# Designing a nanobody against a BetR domain protein

The target is a BetR domain protein from Mammaliicoccus, possibly one domain of a longer chain.

Target sequence: MHPNKLKSQMALKEISVNELLDLINKKGIKMSRNSFYRRMNKVHEFDRAEILAIVDTLKLSEKEMLDIFFKQ

Starting nanobody: QVQLQESGGGLVQPGGSLRLSCAASGYSNAIAIMNWVRQAPGEGREWVSGINEVFGSTYYADSVKGRFTIARDNVKNTLYLLMDSLKSDDTAVYYCARKDIGRYNSGDYDYWGQGTQVTVSS

Predicted complex (target, then binder):
Amino acid sequence: MHPNKLKSQMALKEISVNELLDLINKKGIKMSRNSFYRRMNKVHEFDRAEILAIVDTLKLSEKEMLDIFFKQ
Amino acid sequence: QVQLQESGGGLVQPGGSLRLSCAASGYSNAIAIMNWVRQAPGEGREWVSGINEVFGSTYYADSVKGRFTIARDNVKNTLYLLMDSLKSDDTAVYYCARKDIGRYNSGDYDYWGQGTQVTVSS
């Protein structure tokens, strides 16, 4: 995945890390700031439920989702 | 861990039709693009078709566009390739291949089936 592309979408949508985590937590996703940064630093991978919640929260298109989360 | 098993290959005449199936088992908590990839004797692998699990968008190589249809049955966890108007150039081993979104160490498909032979011959 491409952390900088995710950060760019968050900046474009004017959503901070804390706001993103709050919104996805309301969708049933348990993710702390530490867990989020472990994924952004490639220590751990986002799972299916986490990616779906991020896509829904940021209103990402298929192209944007693939550009962020699809390695090629 | 995901396991993929293809079936439905066989011998057909030019202009004929076949339906390939790929049964998926096991678990992955990643979103995937599911693909058909083929390899003719003595040639490299050629991507044929793909489907995005989330958006349902379908993709086709130019060589098969309009003749092949990819579909997925979410209840049976089965991927299909409906092949119509088959040509001799379609003769190959057809593989079901899964590409997980968000994987860091992948320049290739993450999971492969064993393949099913399709032979188009008069």

The site combines the target's helical residues R48, I51, L52, V55, E62, M65, L66 and F69 with its loop residues K42 to D47, L60, S61 and F70.

All structures and binding outcomes here are computed, not measured. Numbering runs sequentially along each chain and follows no antibody scheme. Every change is in the binder, and each mutant is built on and compared with the template, the best design so far.

## CDR2 and the CDR3 loop

Q: The starting design has no reliable pose, so the contacts of N52 in CDR2 and Y104 in CDR3 are unknown. Is N52V/Y104F predicted to weaken or strengthen association with the target?

A: To strengthen it, and this mutant becomes the template. V52 rests against target E62, while F104 lies along target K42, V43, H44 and E45, with a backbone hydrogen bond to E45. Less polar side chains may be easier to bury here, but neither change can be credited alone.

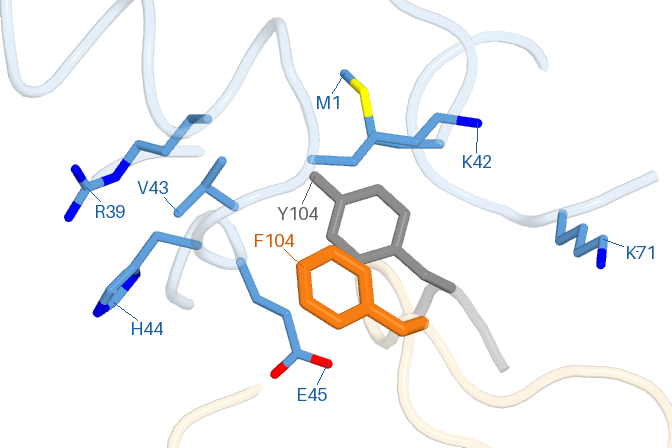
Y104F near target K42, V43, H44 and E45, with the old side chain gray, the new one orange and target residues blue. Dashes in these pictures mark polar contacts in a single prediction; the description keeps to bonds found in a majority of the models.

Q: In CDR2, V52 touches target E62 and S57 hydrogen-bonds to it. Does V52S/S57R represent an improvement in predicted binding?

A: No, a large regression, with no dependable pose. Lost valine packing, a lost serine bond or arginine's bulk could each be responsible.

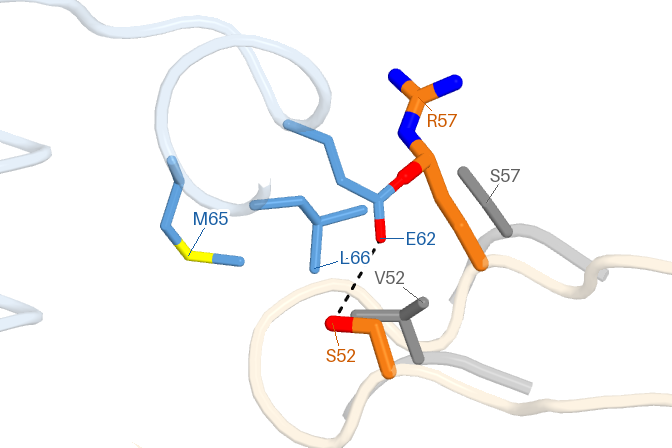
V52S/S57R near target E62, M65 and L66.

## CDR1 beside the target's loop

Q: A30 in CDR1 only grazes target R48. Were the binder to carry A30Y, how would it fare against the template?

A: Likely far better, and it becomes the new template. Y30 packs against target E45 and hydrogen-bonds to it. This apparently outweighs R103 losing its packing and salt bridge with that glutamate, and F104 losing target V43.

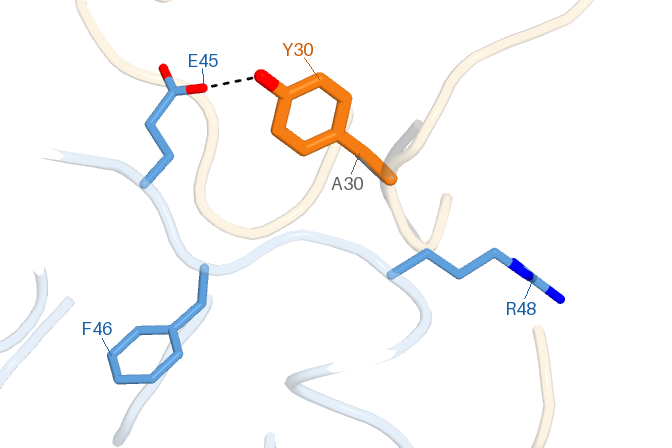
A30Y near target E45, F46 and R48.

## CDR2 against the helices

Q: V52 now sits against target E62 and L66. If we make V52T, do we lose predicted affinity?

A: Yes, it falls. T52 keeps touching target E62 and adds a hydrogen bond, but loses L66. Threonine is shaped much like valine, so the position seems to prefer a methyl to a hydroxyl.

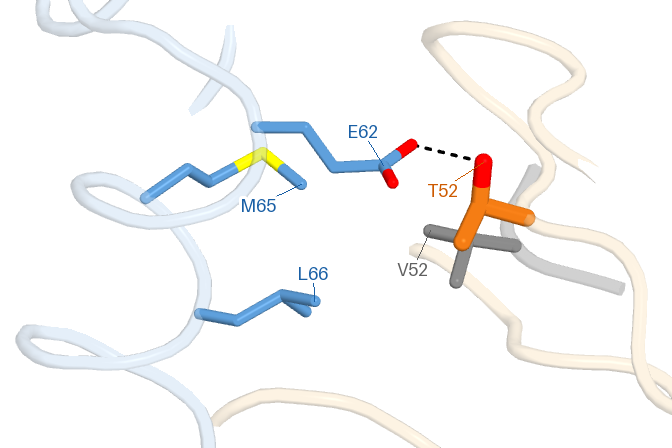
V52T near target E62, M65 and L66.

Q: G56 just brushes target E62. Pick the word for the modelled binding of G56R: stronger or weaker?

A: Weaker. R56 finds no lasting partner, and although Y59 gains packing on target E62, V52 loses target L66. The loop may need glycine's flexibility.

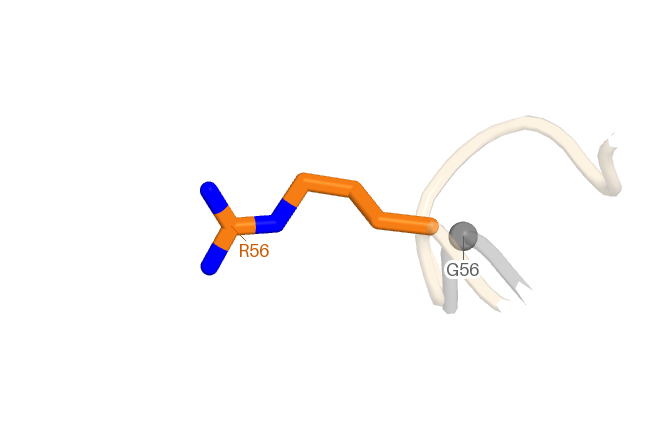
G56R, with no target residue close enough to draw.

Q: Return to V52, which contacts target E62 and L66. Is V52Y expected to weaken or strengthen the association?

A: To weaken it greatly, leaving no credible pose. The ring is probably too large for the space valine fills.

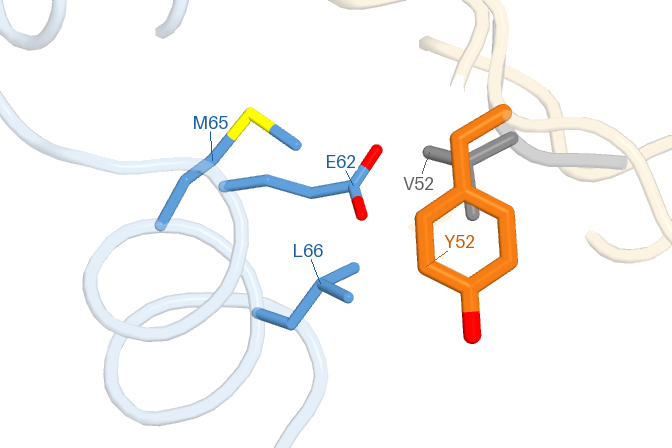
V52Y near target E62, M65 and L66.

Q: Y59 hydrogen-bonds to target E62. Is Y59F an improvement in computed binding?

A: No, a regression. F59 hardly reaches target E62, and V52 loses target L66. Only the hydroxyl is removed, which suggests that its hydrogen bond matters.

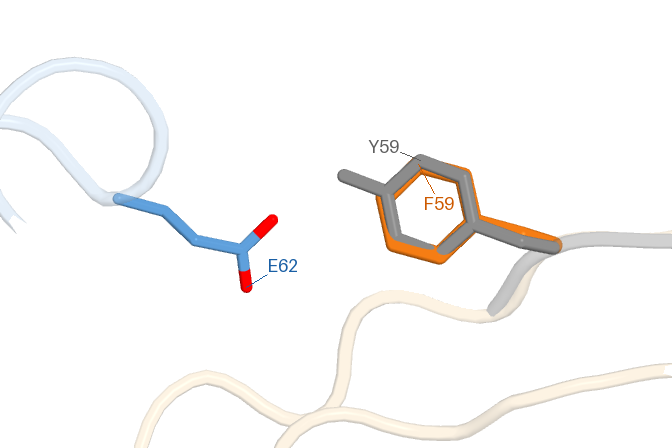
Y59F beside target E62.

Q: E53 forms a salt bridge with target R48. How would a binder carrying E53D fare relative to the template?

A: Likely worse. D53 keeps the bridge and F104 regains target V43, but F55 loses target V55 and S61. Reaching the same partner with a shorter side chain may pull CDR2 out of place.

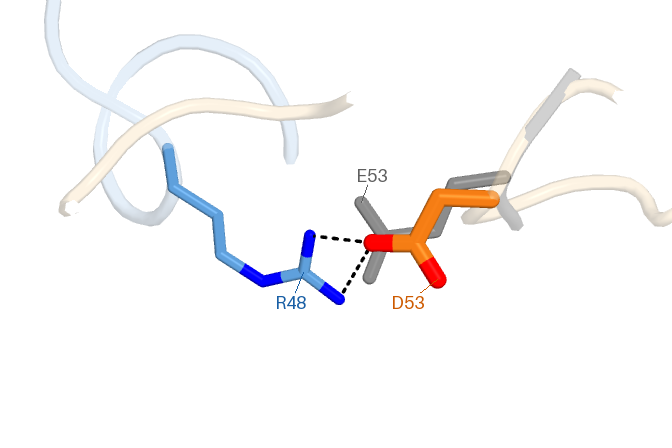
E53D beside target R48.

## CDR2 together with CDR3

Q: G56 skims target E62, and F104 lies on target K42, H44 and E45. If we make G56N/F104Y, do we lose affinity?

A: Yes, predicted affinity falls. N56 makes no stable contact. Y104 keeps target K42, E45 and the backbone bond, but trades H44 for M1. The cost could come from replacing glycine, adding the hydroxyl, or both.

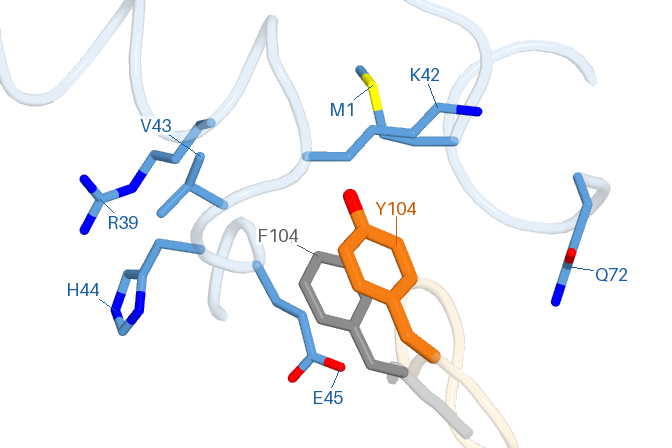
F104Y near target M1, K42, H44 and E45.

Q: V52 meets target E62 and L66, while F104 meets target K42, H44 and E45. Is the predicted binding of V52L/F104Y stronger or weaker?

A: Much weaker, and the pose becomes uncertain. The previous mutant keeps its pose with Y104, so suspicion falls on leucine's extra size, though that change is not tested alone.

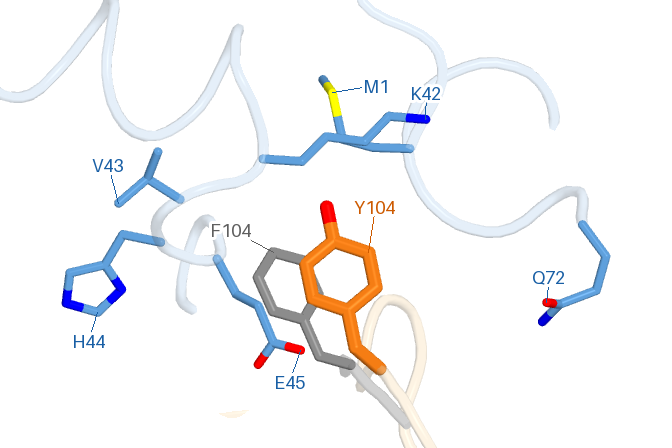
F104Y near target K42, V43, H44 and E45.

## The CDR1 and CDR3 contacts

Q: N29 in CDR1 packs against and hydrogen-bonds to target D47, and its backbone bonds to that of target R48. Does N29D weaken or strengthen the modelled association?

A: It weakens it sharply. D29 keeps only the backbone bond, while V52 loses target L66 and F55 loses target V55. Repulsion between two aspartates plausibly compounds the loss of the amide's hydrogen bond.

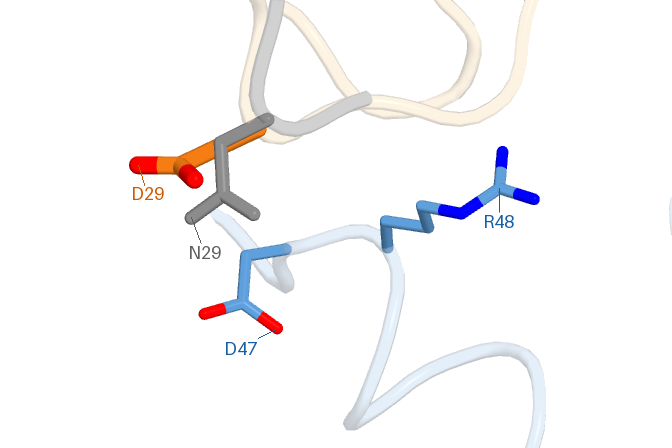
N29D near target D47 and R48.

Q: K99 in CDR3 leans on target F70. Does K99F represent an improvement in predicted binding?

A: Yes, an improvement, and it joins the template. F99 also contacts target F70, and an aromatic ring probably suits that nonpolar neighbor better than a charged lysine. V52 loses target L66 here too, so that loss alone does not signal a poorer design.

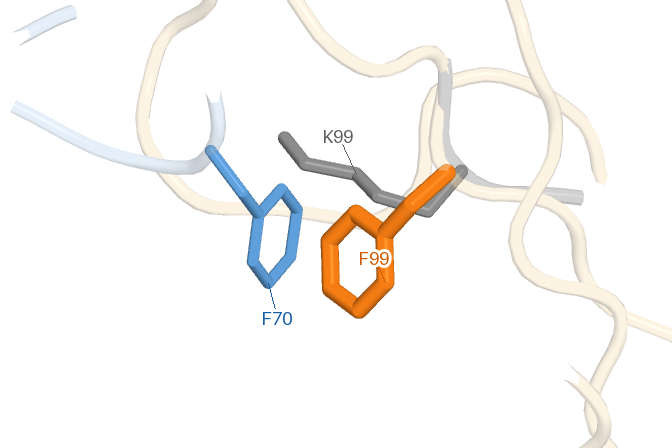
K99F beside target F70.

## Across the nonpolar face and its edges

Q: G102 shares a backbone hydrogen bond with target F69, and F104 now covers target K42 through E45. Were the binder to carry G102M/F104Q, how would it compare with the template?

A: Likely far worse, with no trustworthy pose. Methionine may obstruct the close approach of the backbones, and glutamine lacks the ring's packing surface, but the two effects cannot be separated.

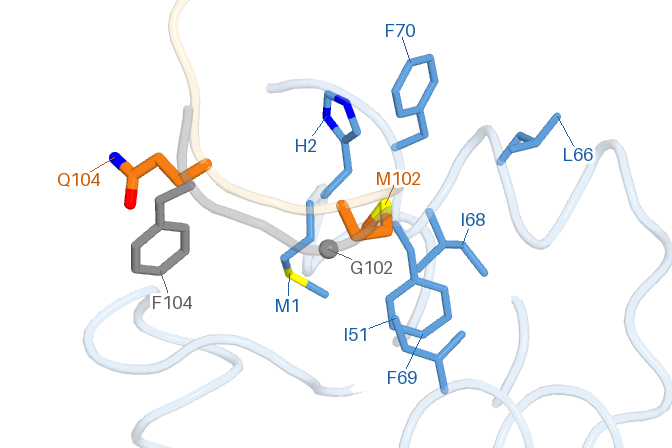
G102M/F104Q laid onto the earlier design's pose, near target M1, H2, F69 and F70.

Q: In CDR2, V54 touches target L52 and S57 hydrogen-bonds to target E62. Does making V54M/S57R cost affinity?

A: Yes, predicted affinity falls steeply, and no clear pose emerges. Either longer side chain could crowd the interface. Both mutants containing S57R fare badly despite the nearby acid, though each carries a second change.

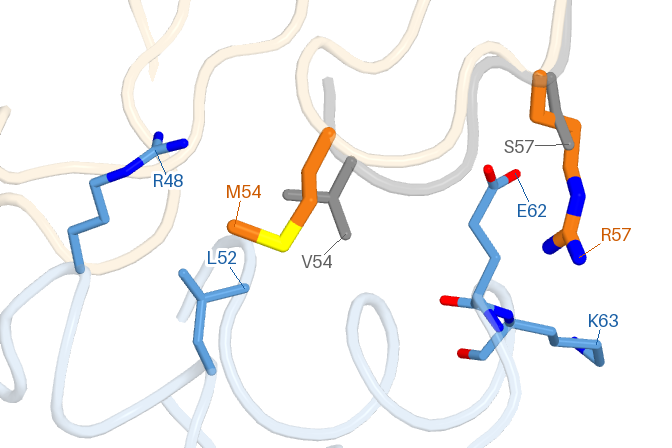
V54M/S57R laid onto the earlier design's pose, near target R48, L52, E62 and K63.

Q: I101 in CDR3 nestles against target L66, F69 and F70, and F104 against target K42 through E45. Which word fits the computed binding of I101M/F104S: stronger or weaker?

A: Weaker, by a wide margin, and the binder cannot be placed reliably. The changes probably disturb two packing patches at once, with the share of each unknown.

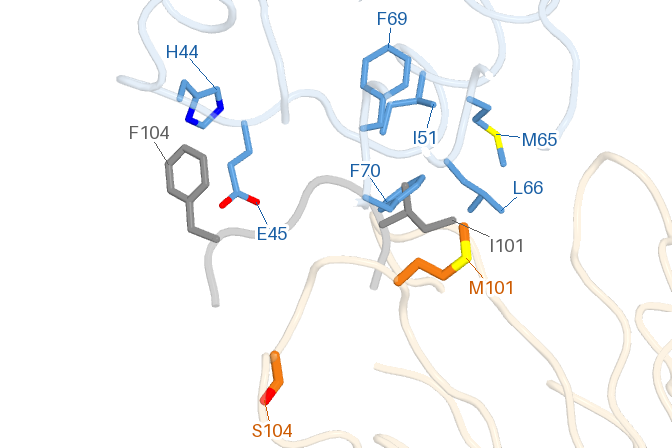
I101M/F104S near target H44, E45, L66, F69 and F70.

## Around the target's R48

Q: I31 in CDR1 fits against target R48, I51 and L52. Is I31M predicted to weaken or strengthen the association?

A: To weaken it severely, with no convincing pose left. Methionine is also nonpolar, so isoleucine's compact, branched shape seems to be what counts.

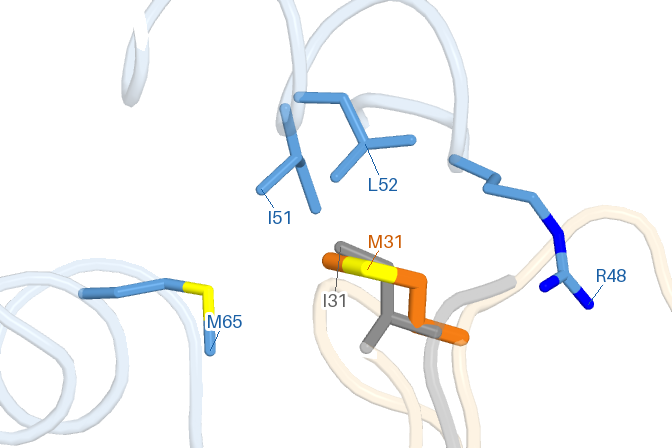
I31M near target R48, I51, L52 and M65.

Q: Y30 lies against target E45 and hydrogen-bonds to it. Does Y30A improve modelled binding?

A: No, it is a regression. A30 makes only glancing contact with target R48, and R103 recovers its salt bridge with target E45. The tyrosine again appears to be the more useful partner for that glutamate.

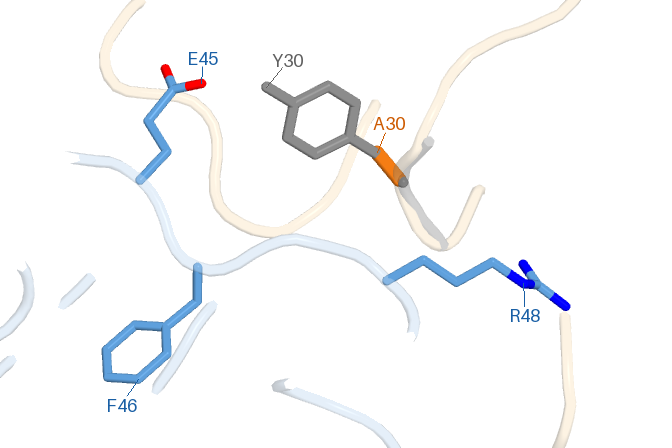
Y30A near target E45, F46 and R48.

Q: N29 bonds to target D47 and R48, while F55 in CDR2 spans target V55, S61, E62 and M65. How would N29K/F55Q fare against the template?

A: Likely far worse. K29 keeps its packing and backbone bond but loses the hydrogen bond to target D47. Q55 touches only target E62, although I33 gains target L66. Both losses may contribute, and placing a positive charge beside the aspartate does not rescue the pair.

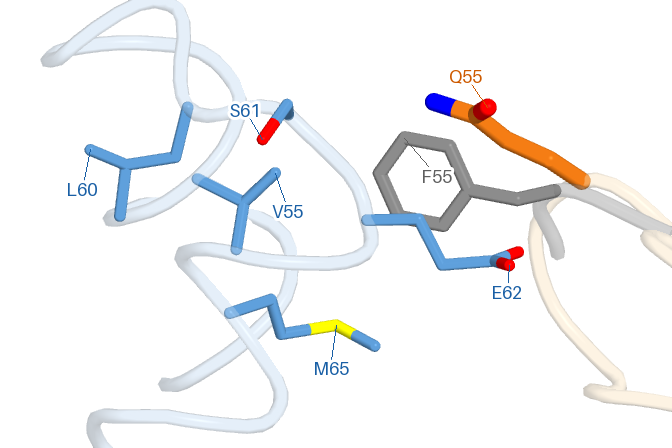
F55Q near target V55, S61, E62 and M65.

Q: N29 has packing and a hydrogen bond with target D47, plus its backbone bond with target R48. If we make N29Q, do we lose affinity?

A: Yes, computed affinity falls. Q29 retains just the backbone bond. It offers the same amide on a longer side chain, so reach appears to matter as well as chemistry.

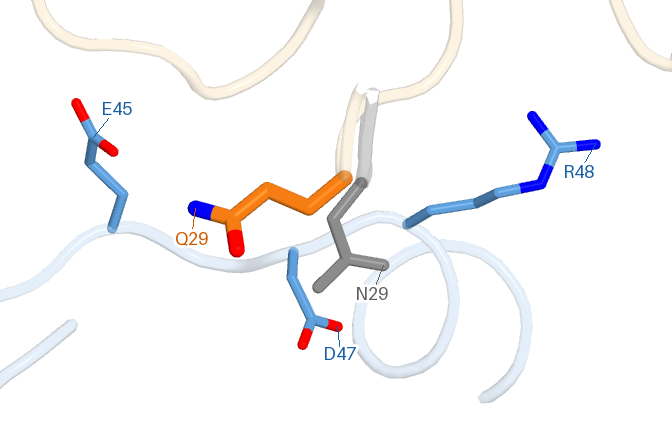
N29Q near target E45, D47 and R48.

## The whole interface

The best design carries A30Y/N52V/K99F/Y104F. It is predicted to bind far better than the start, with a confidently modelled interface.

Final sequence: QVQLQESGGGLVQPGGSLRLSCAASGYSNYIAIMNWVRQAPGEGREWVSGIVEVFGSTYYADSVKGRFTIARDNVKNTLYLLMDSLKSDDTAVYYCARFDIGRFNSGDYDYWGQGTQVTVSS

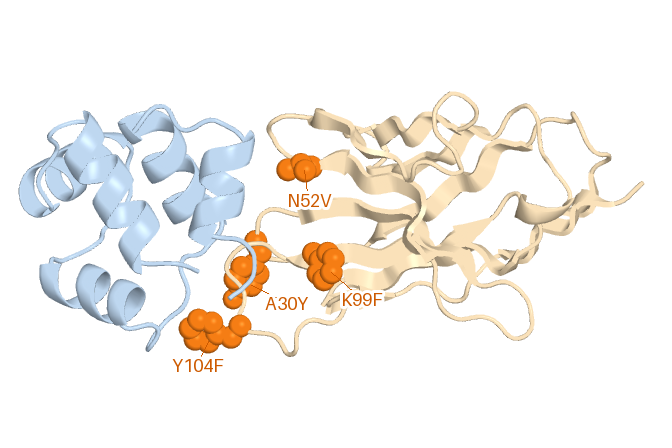
The final complex, with the target pale blue, the binder pale orange and side chains that differ from the start as orange spheres.

In CDR1, the predictions favor a short neutral amide at 29 for target D47, tyrosine at 30 for target E45, and isoleucine at 31 against target R48, I51 and L52.

In CDR2, they favor a small nonpolar valine at 52 and a tyrosine hydroxyl at 59 beside target E62, glutamate at 53 for target R48, and glycine at 56. V54 and F55 supply packing and S57 a hydrogen bond, though they are tested only in paired changes.

In CDR3, they favor phenylalanine at 99 against target F70, which the untested I33 also touches. Paired changes likewise support keeping I101 on the nonpolar patch, G102 by the backbone of target F69, and F104 along target K42 through E45.

The predictions argue against lengthening closely fitted side chains, shortening E53, removing the hydroxyl of Y59, or placing an acid at 29. They also give no support to adding a positive charge merely because a target acid lies nearby.